Interviewer: The target is a DUF4377 domain-containing protein from Gammaproteobacteria: MKAPLLLCSALLLSACQSTPATETLYIKSQLADCIGVAPMKCMQVRGQPGESWSFFYQQIEGFTFESGYNYELEVSKEQLTDVPADASSVRYQLIKVVSKQADR

The starting antibody Fv, with VH and VL each numbered sequentially, is: VH: QVQLVQSGAEVKKPGASVKLSCKASGYTFTDSIIHWVRQAPGQSLEWLGWIMVNNGETQYSQKFQDRVTITRDTSARTSYMELSSLRSGDTAVYFCARTPQYSIEPRLSYWGKGTLVTVSS VL: DIQMTQSPDSLAVSLGERATINCKSSQSLYRSQQKGNALAWYQQKPGQPPKVLIYWASTRASGVPDRFSASGSGTDFTLTISSLQAADVAVYYCHQLNDYPLTFGQGTKVEIK

Here is the predicted structure of the unmutated complex.
């Protein structure tokens, strides 16, 4: 994980602002059957090569999934505060499509 | 707090269409799945379909798929349900209900108060 | 379609006594992925939308009094009100969320005897 554009530094204490964490997200080329409140389709994601795929029920703002492509994305992951109990406390936004490779 | 505010009562003639609205507040609209469910007078509840707000994907009851269209307007935080070719059997209260997209709990947790649609000649 | 059949259609129970409502599905509601039954119970009072009481066949929703409990698995489910109160006069519905269309039982009207 790499720090975003803004460095927090002791030398600039009064100007320091936190930035959203960023991370790499791998997206499998096909949606899978998953079960939310009722049956639906989910993206399959993992954080590193070699990890098991997990269902991803949320959206990534700025990203449009296209079946048939394996993706490596850089995303920002922002912890939201003061959210209602049944709302997601995490927001994902697309920073960069690192790779988009057709799957046969 | 979650609120679903539905449009007012409608009176229609057979053969017409009706378009009902369901405006959401209290949560991020784009993280929602909006269900539409109707109830004829003195009868049980009947599920019509849902829409996934973030991408517009829909699922319809096969019984209604030729006549029902569910849409949304994310800027207005509103879902719409349109039912065409109305007949007297379509007289019912039409509810919208919201679930979070990421939820796996099998229940419809938040409901609007319903809109009465009356179809009479 | 999964058919949902409730029994009885109506039930008159004295205040403080037990009310029992049964729900039977034409197919199993068990989700192997989540290891639970996709069955909810709702209470509906005249002029109001349904209110969820139970989900996962036996899990009480937040704010629902302890006198409401539910059990069952597969195709057979039960809602119990252990000590009926005046506020419990309503129609009760079971609802399956396992396969489309998402069907409801026909309802059970609970009245004070």
């Amino acid at each position: 994980m790499k720090a975003p554009l803004l460095l927090c530094s002791a030398l600039l204490l009064s100007a320091c602002q936190s930035t959203p964490a960023t991370e790499t997200l791998y997206i499998k080329s096909q949606l899978a059957d998953c079960i939310g409140v009722a049956p639906m389709k989910c993206m399959q994601v993992r954080g590193q090569p070699g990890e098991s795929w997990s269902f991803f029920y949320q959206q990534i703002e700025g990203f449009t999934f296209e079946s048939g492509y394996n993706y490596e994305l850089e995303v920002s992951k922002e912890q939201l505060t003061d959210v209602p109990a049944d709302a997601s406390s995490v927001r994902y936004q697309l920073i960069k499509v690192v790779s988009k490779q057709a799957d046969r | 707090q979650v609120q679903l505010v539905q449009s007012g009562a409608e009176v229609k003639k057979p053969g017409a269409s009706v378009k009902l609205s369901c405006k959401a507040s209290g949560y991020t609209f784009t993280d929602s799945i909006i269900h539409w469910v109707r109830q004829a007078p003195g009868q049980s509840l009947e599920w019509l379909g849902w829409i996934m707000v973030n991408n517009g994907e829909t699922q319809y009851s096969q019984k209604f798929q030729d006549r029902v269209t569910i849409t949304r307007d994310t800027s207005a935080r509103t879902s719409y349900m349109e039912l065409s070719s109305l007949r007297s059997g379509d007289t019912a209260v039409y509810f919208c209900a919201r679930t979070p997209q990421y939820s796996i709990e099998p229940r419809l947790s938040y409901w609007g108060k319903g809109t009465l649609v009356t179809v009479s000649s | 379609d999964i058919q949902m059949t409730q029994s009885p259609d109506s039930l008159a129970v004295s205040l403080g006594e037990r009310a029992t409502i049964n729900c039977k599905s034409s197919q199993s509601l068990y989700r192997s992925q989540q290891k639970g039954n996709a069955l909810a119970w709702y209470q509906q009072k005249p002029g109001q939308p349904p209110k969820v009481l139970i989900y996962w066949a036996s899990t009480r929703a937040s704010g629902v009094p302890d006198r409401f409990s539910a059990s069952g698995s597969g195709t057979d489910f039960t809602l119990t009100i252990s000590s009926l109160q005046a506020a419990d006069v309503a129609v009760y519905y079971c609802h399956q969320l396992n396969d489309y269309p998402l069907t409801f039982g026909q309802g059970t009207k609970v009245e004070i005897k």

Designer: Every structure and binding change here is a computer prediction, not a measurement.

Interviewer: If we change VH glycine 26 to tryptophan, asparagine 54 to phenylalanine and serine 103 to tyrosine, plus VL tyrosine 100 to proline, do we lose affinity?

Designer: Yes, predicted affinity falls sharply. In the starting design, VH Asn54 rests against target Gln59, VH Ser103 forms a backbone hydrogen bond with target Val37, and VL Tyr100 covers target Ala38 and Pro39. Proline removes that aromatic cover while bulky rings arrive elsewhere. The variant has no reliable placement, so the cause is uncertain.

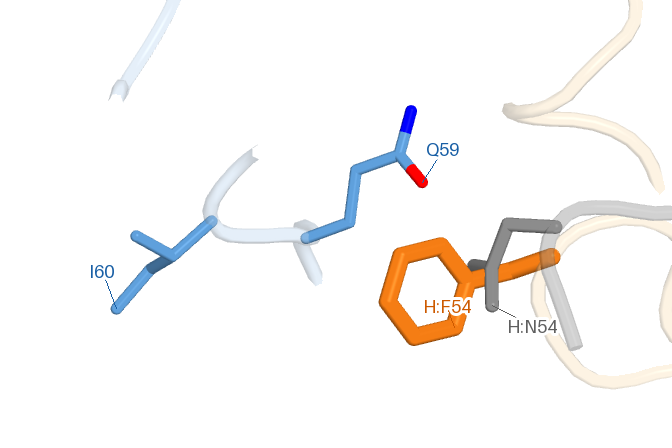
VH asparagine 54 to phenylalanine, overlaid on the earlier pose near target Gln59 and Ile60, with the old side chain gray, the new orange and the target blue. Each close-up shows one of several predicted models, with close polar atoms joined by dashes; the text follows the consensus of the predictions, so the two can differ.

Interviewer: After VH isoleucine 104 to proline, with VL glutamine 33 to tyrosine and glutamine 34 to tyrosine, does binding go down?

Designer: Yes, predicted binding drops steeply, and the complex becomes uncertain. In the current lead, VH Ile104 lies against target Gly36 and Tyr57. Both VL glutamines touch target Ile35, with Gln34 hydrogen-bonding to its backbone. Rigid rings may fit poorly where those flexible amides sit, but no substitution is isolated.

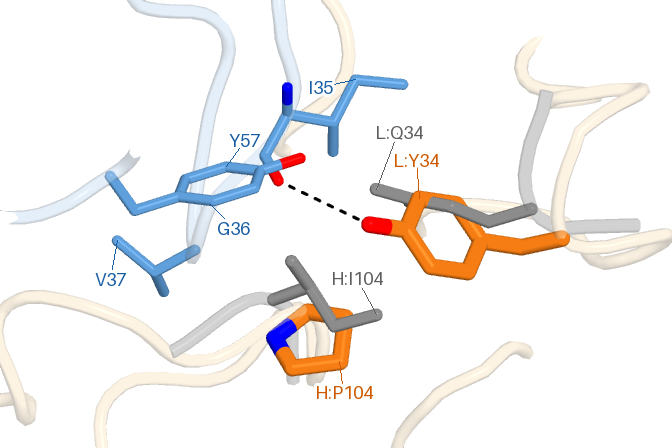
VH isoleucine 104 to proline and VL glutamine 34 to tyrosine, near target Ile35, Gly36, Val37 and Tyr57.

Interviewer: Gain, loss or no change from VH arginine 98 to lysine and proline 106 to glycine, with VL leucine 102 to aspartate?

Designer: A large predicted loss, with no dependable binding geometry. VH Arg98 forms a salt bridge with target Asp86, and lysine keeps the charge but has less reach. Glycine may loosen CDR-H3 where Pro106 grazes target Val37, while aspartate puts a charge where VL Leu102 meets the nonpolar target Ala38.

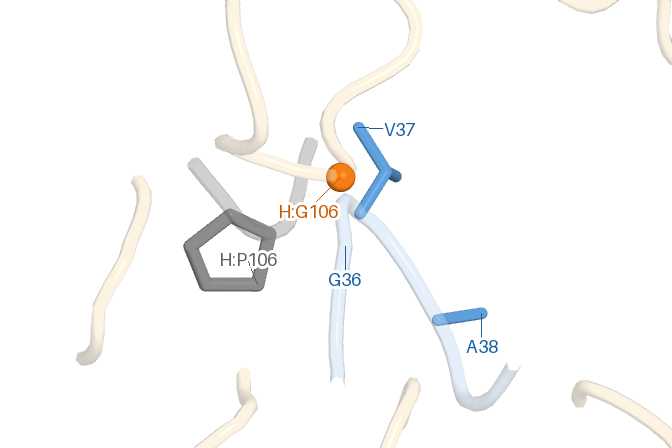
VH proline 106 to glycine, overlaid on the earlier pose near target Gly36, Val37 and Ala38.

Interviewer: Explain what VH tryptophan 50 to phenylalanine, asparagine 54 to aspartate and serine 103 to leucine, with VL glutamine 34 to methionine, do to binding.

Designer: They severely impair predicted binding. Methionine cannot reproduce the amide hydrogen bond from VL Gln34 to target Ile35. VH also acquires a charge beside target Gln59, more bulk near Val37 and a smaller ring near Pro39. Without a trustworthy structure, these remain possible explanations.

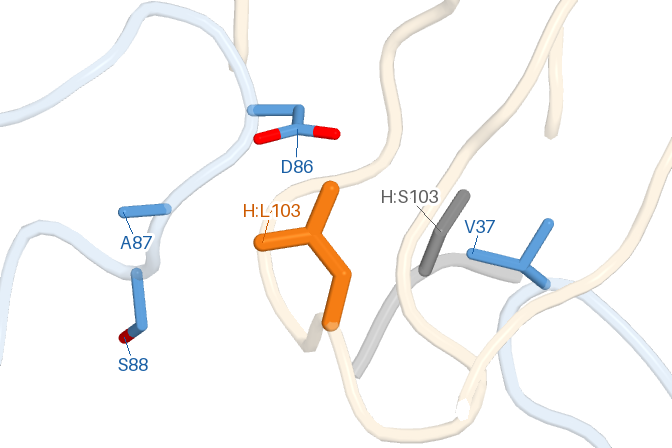
VH serine 103 to leucine, near target Val37, Asp86, Ala87 and Ser88.

Interviewer: Are VH threonine 99 to serine and glutamine 101 to leucine, with VL glutamine 34 to asparagine, expected to increase affinity?

Designer: No, little change is expected, so the current lead stays. VH Ser99 still touches target Val37, and the shorter VL Asn34 keeps the hydrogen bond to target Ile35. VH Leu101 loses the bond to the backbone of target Tyr57. The Fv shifts, gaining contacts with target Pro84, Val37 and Ala38 while losing some at Gln59, Ala87 and Ser88, which may balance out.

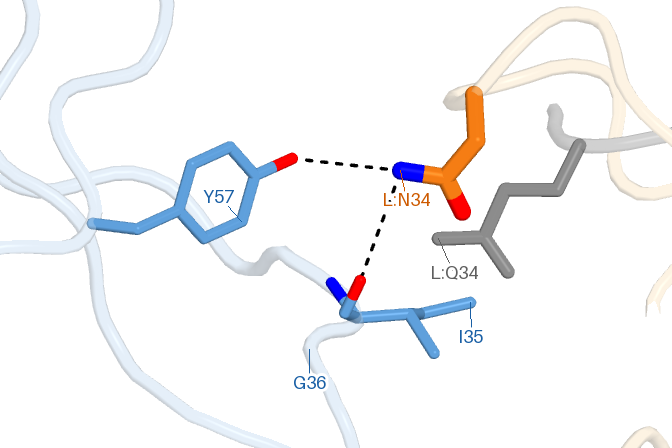
VL glutamine 34 to asparagine, near target Ile35, Gly36 and Tyr57.

Interviewer: Is the variant with VH tryptophan 50 to glutamate, threonine 99 to tyrosine and isoleucine 104 to tyrosine an improvement or a regression?

Designer: A major predicted regression, leaving the docking unresolved. VH Thr99 and Ile104 fit against target Val37 and Gly36 respectively, where tyrosines may be too large. Glutamate also replaces an aromatic ring with a charge near the nonpolar target Pro39.

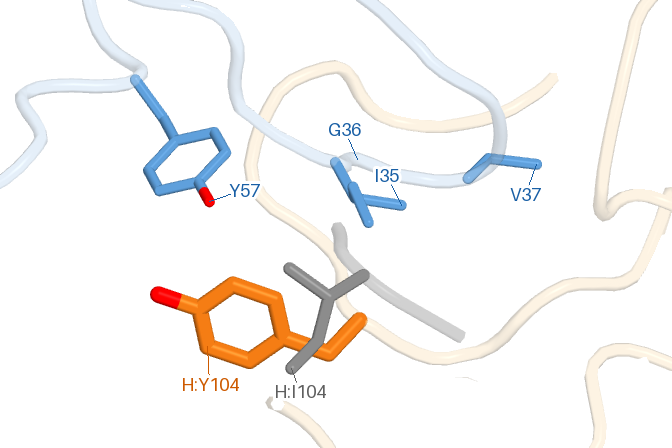
VH isoleucine 104 to tyrosine, overlaid on the earlier pose near target Ile35, Gly36, Val37 and Tyr57.

Interviewer: If we change VL arginine 31 to asparagine and leucine 97 to asparagine, do we lose affinity?

Designer: Yes, predicted affinity falls, and the placement is unreliable. VL Arg31 lies along target Ile35 and hydrogen-bonds to the backbone of Gly36 and Val37, a span probably beyond asparagine. Replacing VL Leu97 also adds polarity at the edge of the target's nonpolar stretch from Val37 to Pro39.

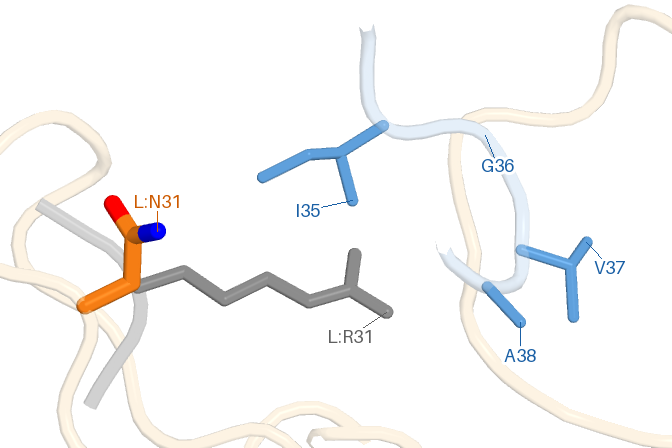
VL arginine 31 to asparagine, overlaid on the earlier pose near target Ile35, Gly36, Val37 and Ala38.

Interviewer: After VH threonine 99 to serine, proline 100 to asparagine and isoleucine 104 to proline, does binding go down?

Designer: No, predicted binding goes up, and this becomes the current lead. Where VH Pro100 only leans on target Asp86, asparagine adds a hydrogen bond to its backbone. VH Ser99 stays against target Val37, and VH Pro104 keeps target Tyr57 but leaves Gly36. The Fv shifts, so VH Trp50 reaches target Ala38 and VH Gln101 loses its bond to Tyr57.

The Asp86 bond plausibly helps, though the credit is shared. Pro104 also appears in the earlier variant with the VL tyrosines, so its effect must be read in context.

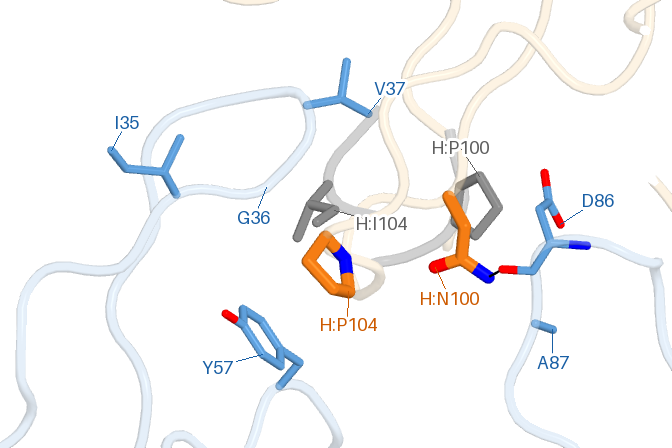
VH isoleucine 104 to proline and proline 100 to asparagine, near target Ile35, Gly36, Val37, Tyr57, Asp86 and Ala87.

Interviewer: Gain, loss or no change from VH tryptophan 50 to tyrosine and VL glutamine 34 to asparagine?

Designer: A predicted gain, and both carry forward. VH Tyr50 keeps the contact with target Ala38 using a smaller ring. VL Asn34 retains the hydrogen bond that glutamine now makes to target Tyr57, but gives up the one to Ile35. VH Tyr102 also loses a bond to target Gln59, so the contacts don't explain the gain.

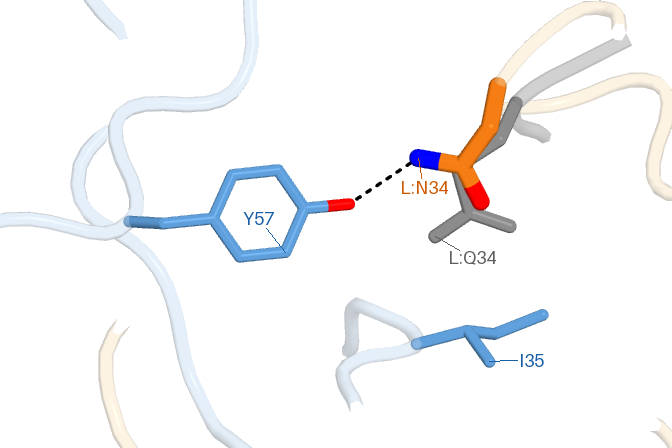
VL glutamine 34 to asparagine, near target Ile35 and Tyr57.

Interviewer: Explain what VH glutamate 105 to leucine, serine 109 to aspartate and tyrosine 110 to glutamine, with VL glutamine 33 to glycine, do to binding.

Designer: They greatly impair predicted binding, and no convincing complex emerges. VH Ser109 hydrogen-bonds to target Asp86, which would probably repel an aspartate. VH Tyr110 lies against target Pro84 and bonds to the Ala85 backbone. VL Gln33 touches target Cys34 and Phe55 and bonds to Ile35, and glycine has no side chain to offer there.

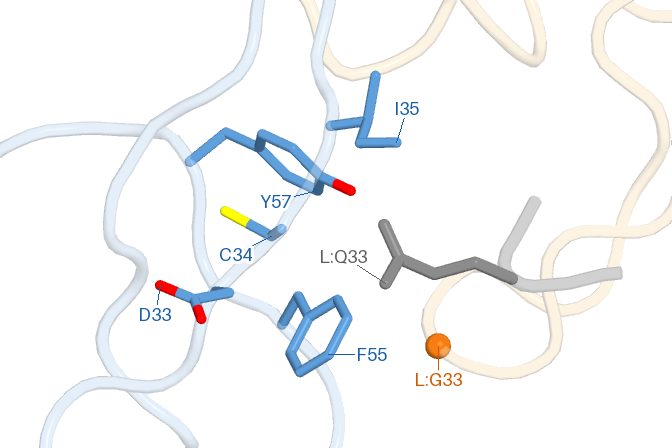
VL glutamine 33 to glycine, near target Asp33, Cys34, Ile35, Phe55 and Tyr57.

Interviewer: Are VH serine 99 to threonine, asparagine 100 to proline, glutamine 101 to leucine and glutamate 105 to lysine expected to increase affinity?

Designer: No, a large decrease is expected, with the geometry in doubt. Restoring proline removes the amide of VH Asn100, which bonds to target Asp86, and threonine adds bulk against target Val37. VH Gln101 and Glu105 only brush the target, although replacing them could disturb the loop itself.

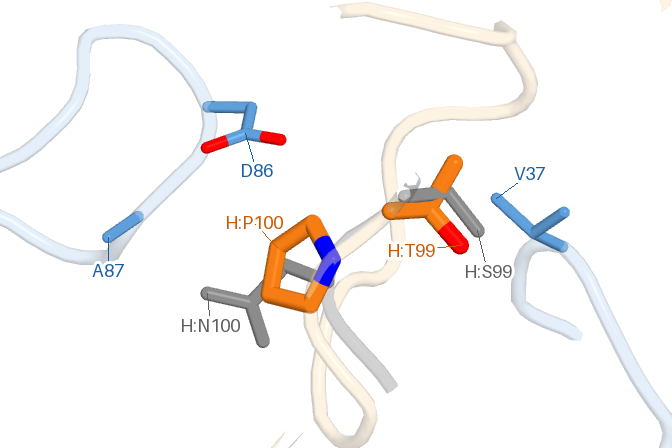
VH asparagine 100 to proline and serine 99 to threonine, near target Val37, Asp86 and Ala87.

Interviewer: Is the variant with VH arginine 98 to glutamine and asparagine 100 to aspartate an improvement or a regression?

Designer: A severe predicted regression. VH Gln98 hardly reaches target Asp86, and the salt bridge disappears. VH Asp100 still contacts Asp86 and hydrogen-bonds through its own backbone, but brings a like charge alongside. Together they probably turn attraction into repulsion.

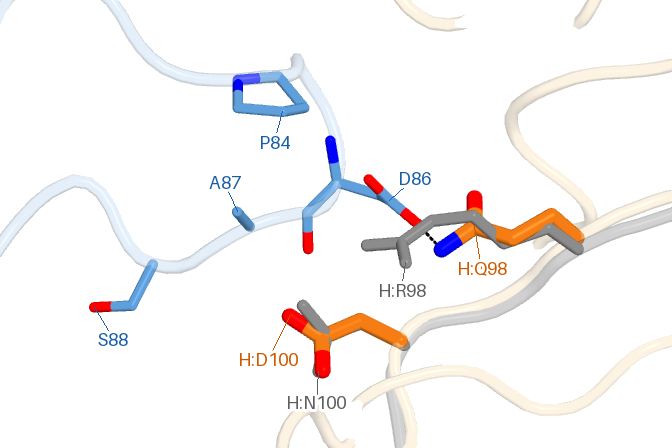
VH asparagine 100 to aspartate and arginine 98 to glutamine, near target Pro84, Asp86, Ala87 and Ser88.

Interviewer: If we change VH methionine 52 to glutamine, serine 103 to threonine and glutamate 105 to phenylalanine, plus VL leucine 102 to phenylalanine, do we lose affinity?

Designer: No, predicted affinity rises, making this the current lead. VH Gln52 reaches target Ala38 and VL Phe102 reaches target Val37, where their predecessors make no lasting contact. VH Ile33, Tyr50 and Pro106 also close around Val37 as VH Ser99 leaves it. Better burial of that valine may be the benefit. VH Thr103 remains peripheral, and Phe105 makes no stable contact, though it removes a negative charge near target Asp86.

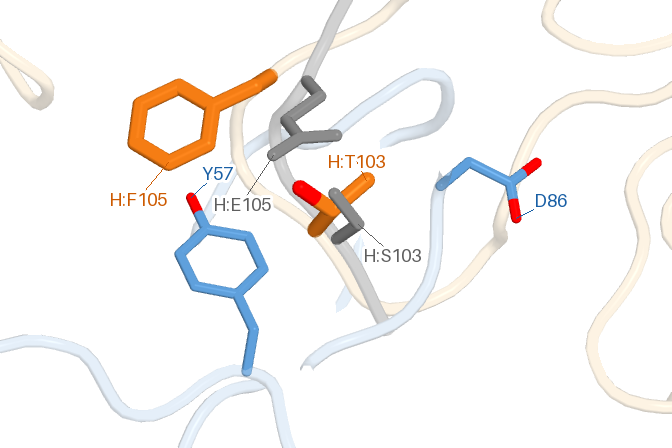
VH serine 103 to threonine and glutamate 105 to phenylalanine, near target Tyr57 and Asp86.

Interviewer: After VH tyrosine 27 to serine, proline 106 to valine and tyrosine 110 to arginine, with VL glutamine 33 to tyrosine, does binding go down?

Designer: Yes, predicted binding goes down a long way. Both VH tyrosines rest on target Pro84, and neither replacement does. The bonds from VH Tyr110 and Arg107 to target Ala85 vanish too. VL Tyr33 keeps target Phe55 but loses glutamine's bonds to the backbone of Asp33 and Ile35. VH Val106 holds target Val37 and adds Gly36, apparently too little to compensate.

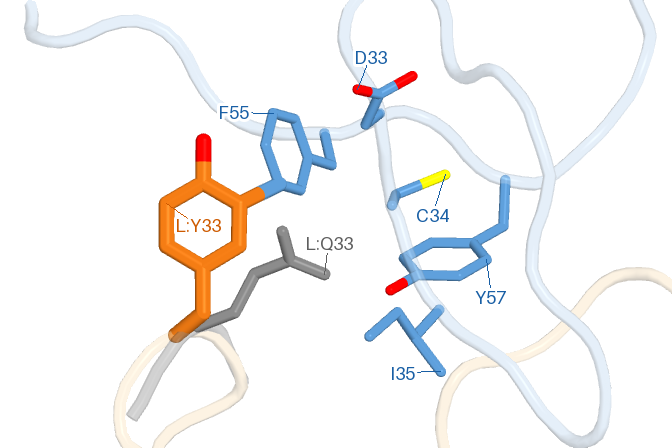
VL glutamine 33 to tyrosine, near target Asp33, Cys34, Ile35, Phe55 and Tyr57.

Interviewer: Gain, loss or no change from VH tyrosine 50 to tryptophan, threonine 103 to serine and arginine 107 to histidine, with VL asparagine 98 to leucine?

Designer: A large predicted loss. VH Arg107 bonds to the backbone of target Ala85 and lies against Asp86, whereas the shorter, mostly neutral histidine only skims Asp86. VH Trp50 meets target Ala38 instead of Val37, and VL Phe102 loses Val37 too. VH Ser103 stays marginal and VL Leu98 makes no regular contact, so the weakened hold on Asp86 and Val37 seems the likelier cause.

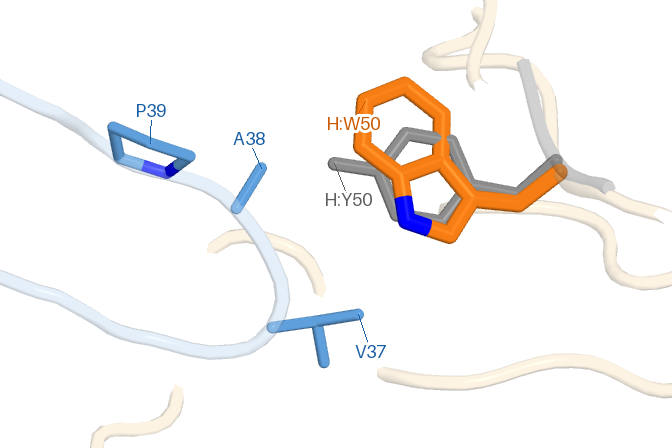
VH tyrosine 50 to tryptophan, near target Val37, Ala38 and Pro39.

Interviewer: Which design is best overall?

Designer: The one carrying VH Tyr50, Gln52, Ser99, Asn100, Thr103, Pro104 and Phe105, with VL Asn34 and Phe102. It is predicted to bind far better than the start, with a confidently modelled interface.

Its sequence is: VH: QVQLVQSGAEVKKPGASVKLSCKASGYTFTDSIIHWVRQAPGQSLEWLGYIQVNNGETQYSQKFQDRVTITRDTSARTSYMELSSLRSGDTAVYFCARSNQYTPFPRLSYWGKGTLVTVSS VL: DIQMTQSPDSLAVSLGERATINCKSSQSLYRSQNKGNALAWYQQKPGQPPKVLIYWASTRASGVPDRFSASGSGTDFTLTISSLQAADVAVYYCHQLNDYPFTFGQGTKVEIK

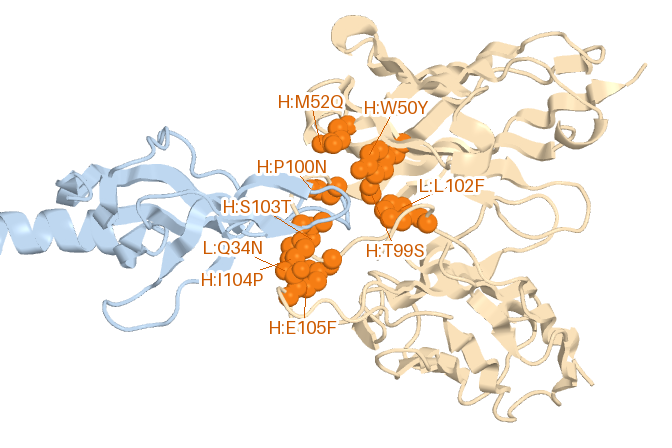
The whole final complex, with the target pale blue, the binder pale orange and side chains that differ from the start as orange spheres.

Interviewer: What does this target want from a binder?

Designer: The predictions favor gripping two loops. Target Asp86 suits positive charge and hydrogen-bond donors, supplied by VH Arg98, Asn100, Arg107 and Ser109. Neighboring Pro84 suits the aromatic rings of VH Tyr27 and Tyr110.

On the other loop, target Val37 suits a nonpolar enclosure of VH Ile33, Tyr50 and Pro106 with VL Phe102, while VH Gln52 meets Ala38. The target backbone from Asp33 to Gly36 suits the long, flexible donors VL Arg31 and Gln33. Target Tyr57 takes compact partners, VH Pro104 and VL Asn34.

Since every variant combines substitutions, the cautions are inferences. The predictions argue against acidic side chains beside target Asp86, shortening the contacting arginines, removing the rings from Pro84, and placing tyrosines at VL 33 and 34 or VH 99 and 104.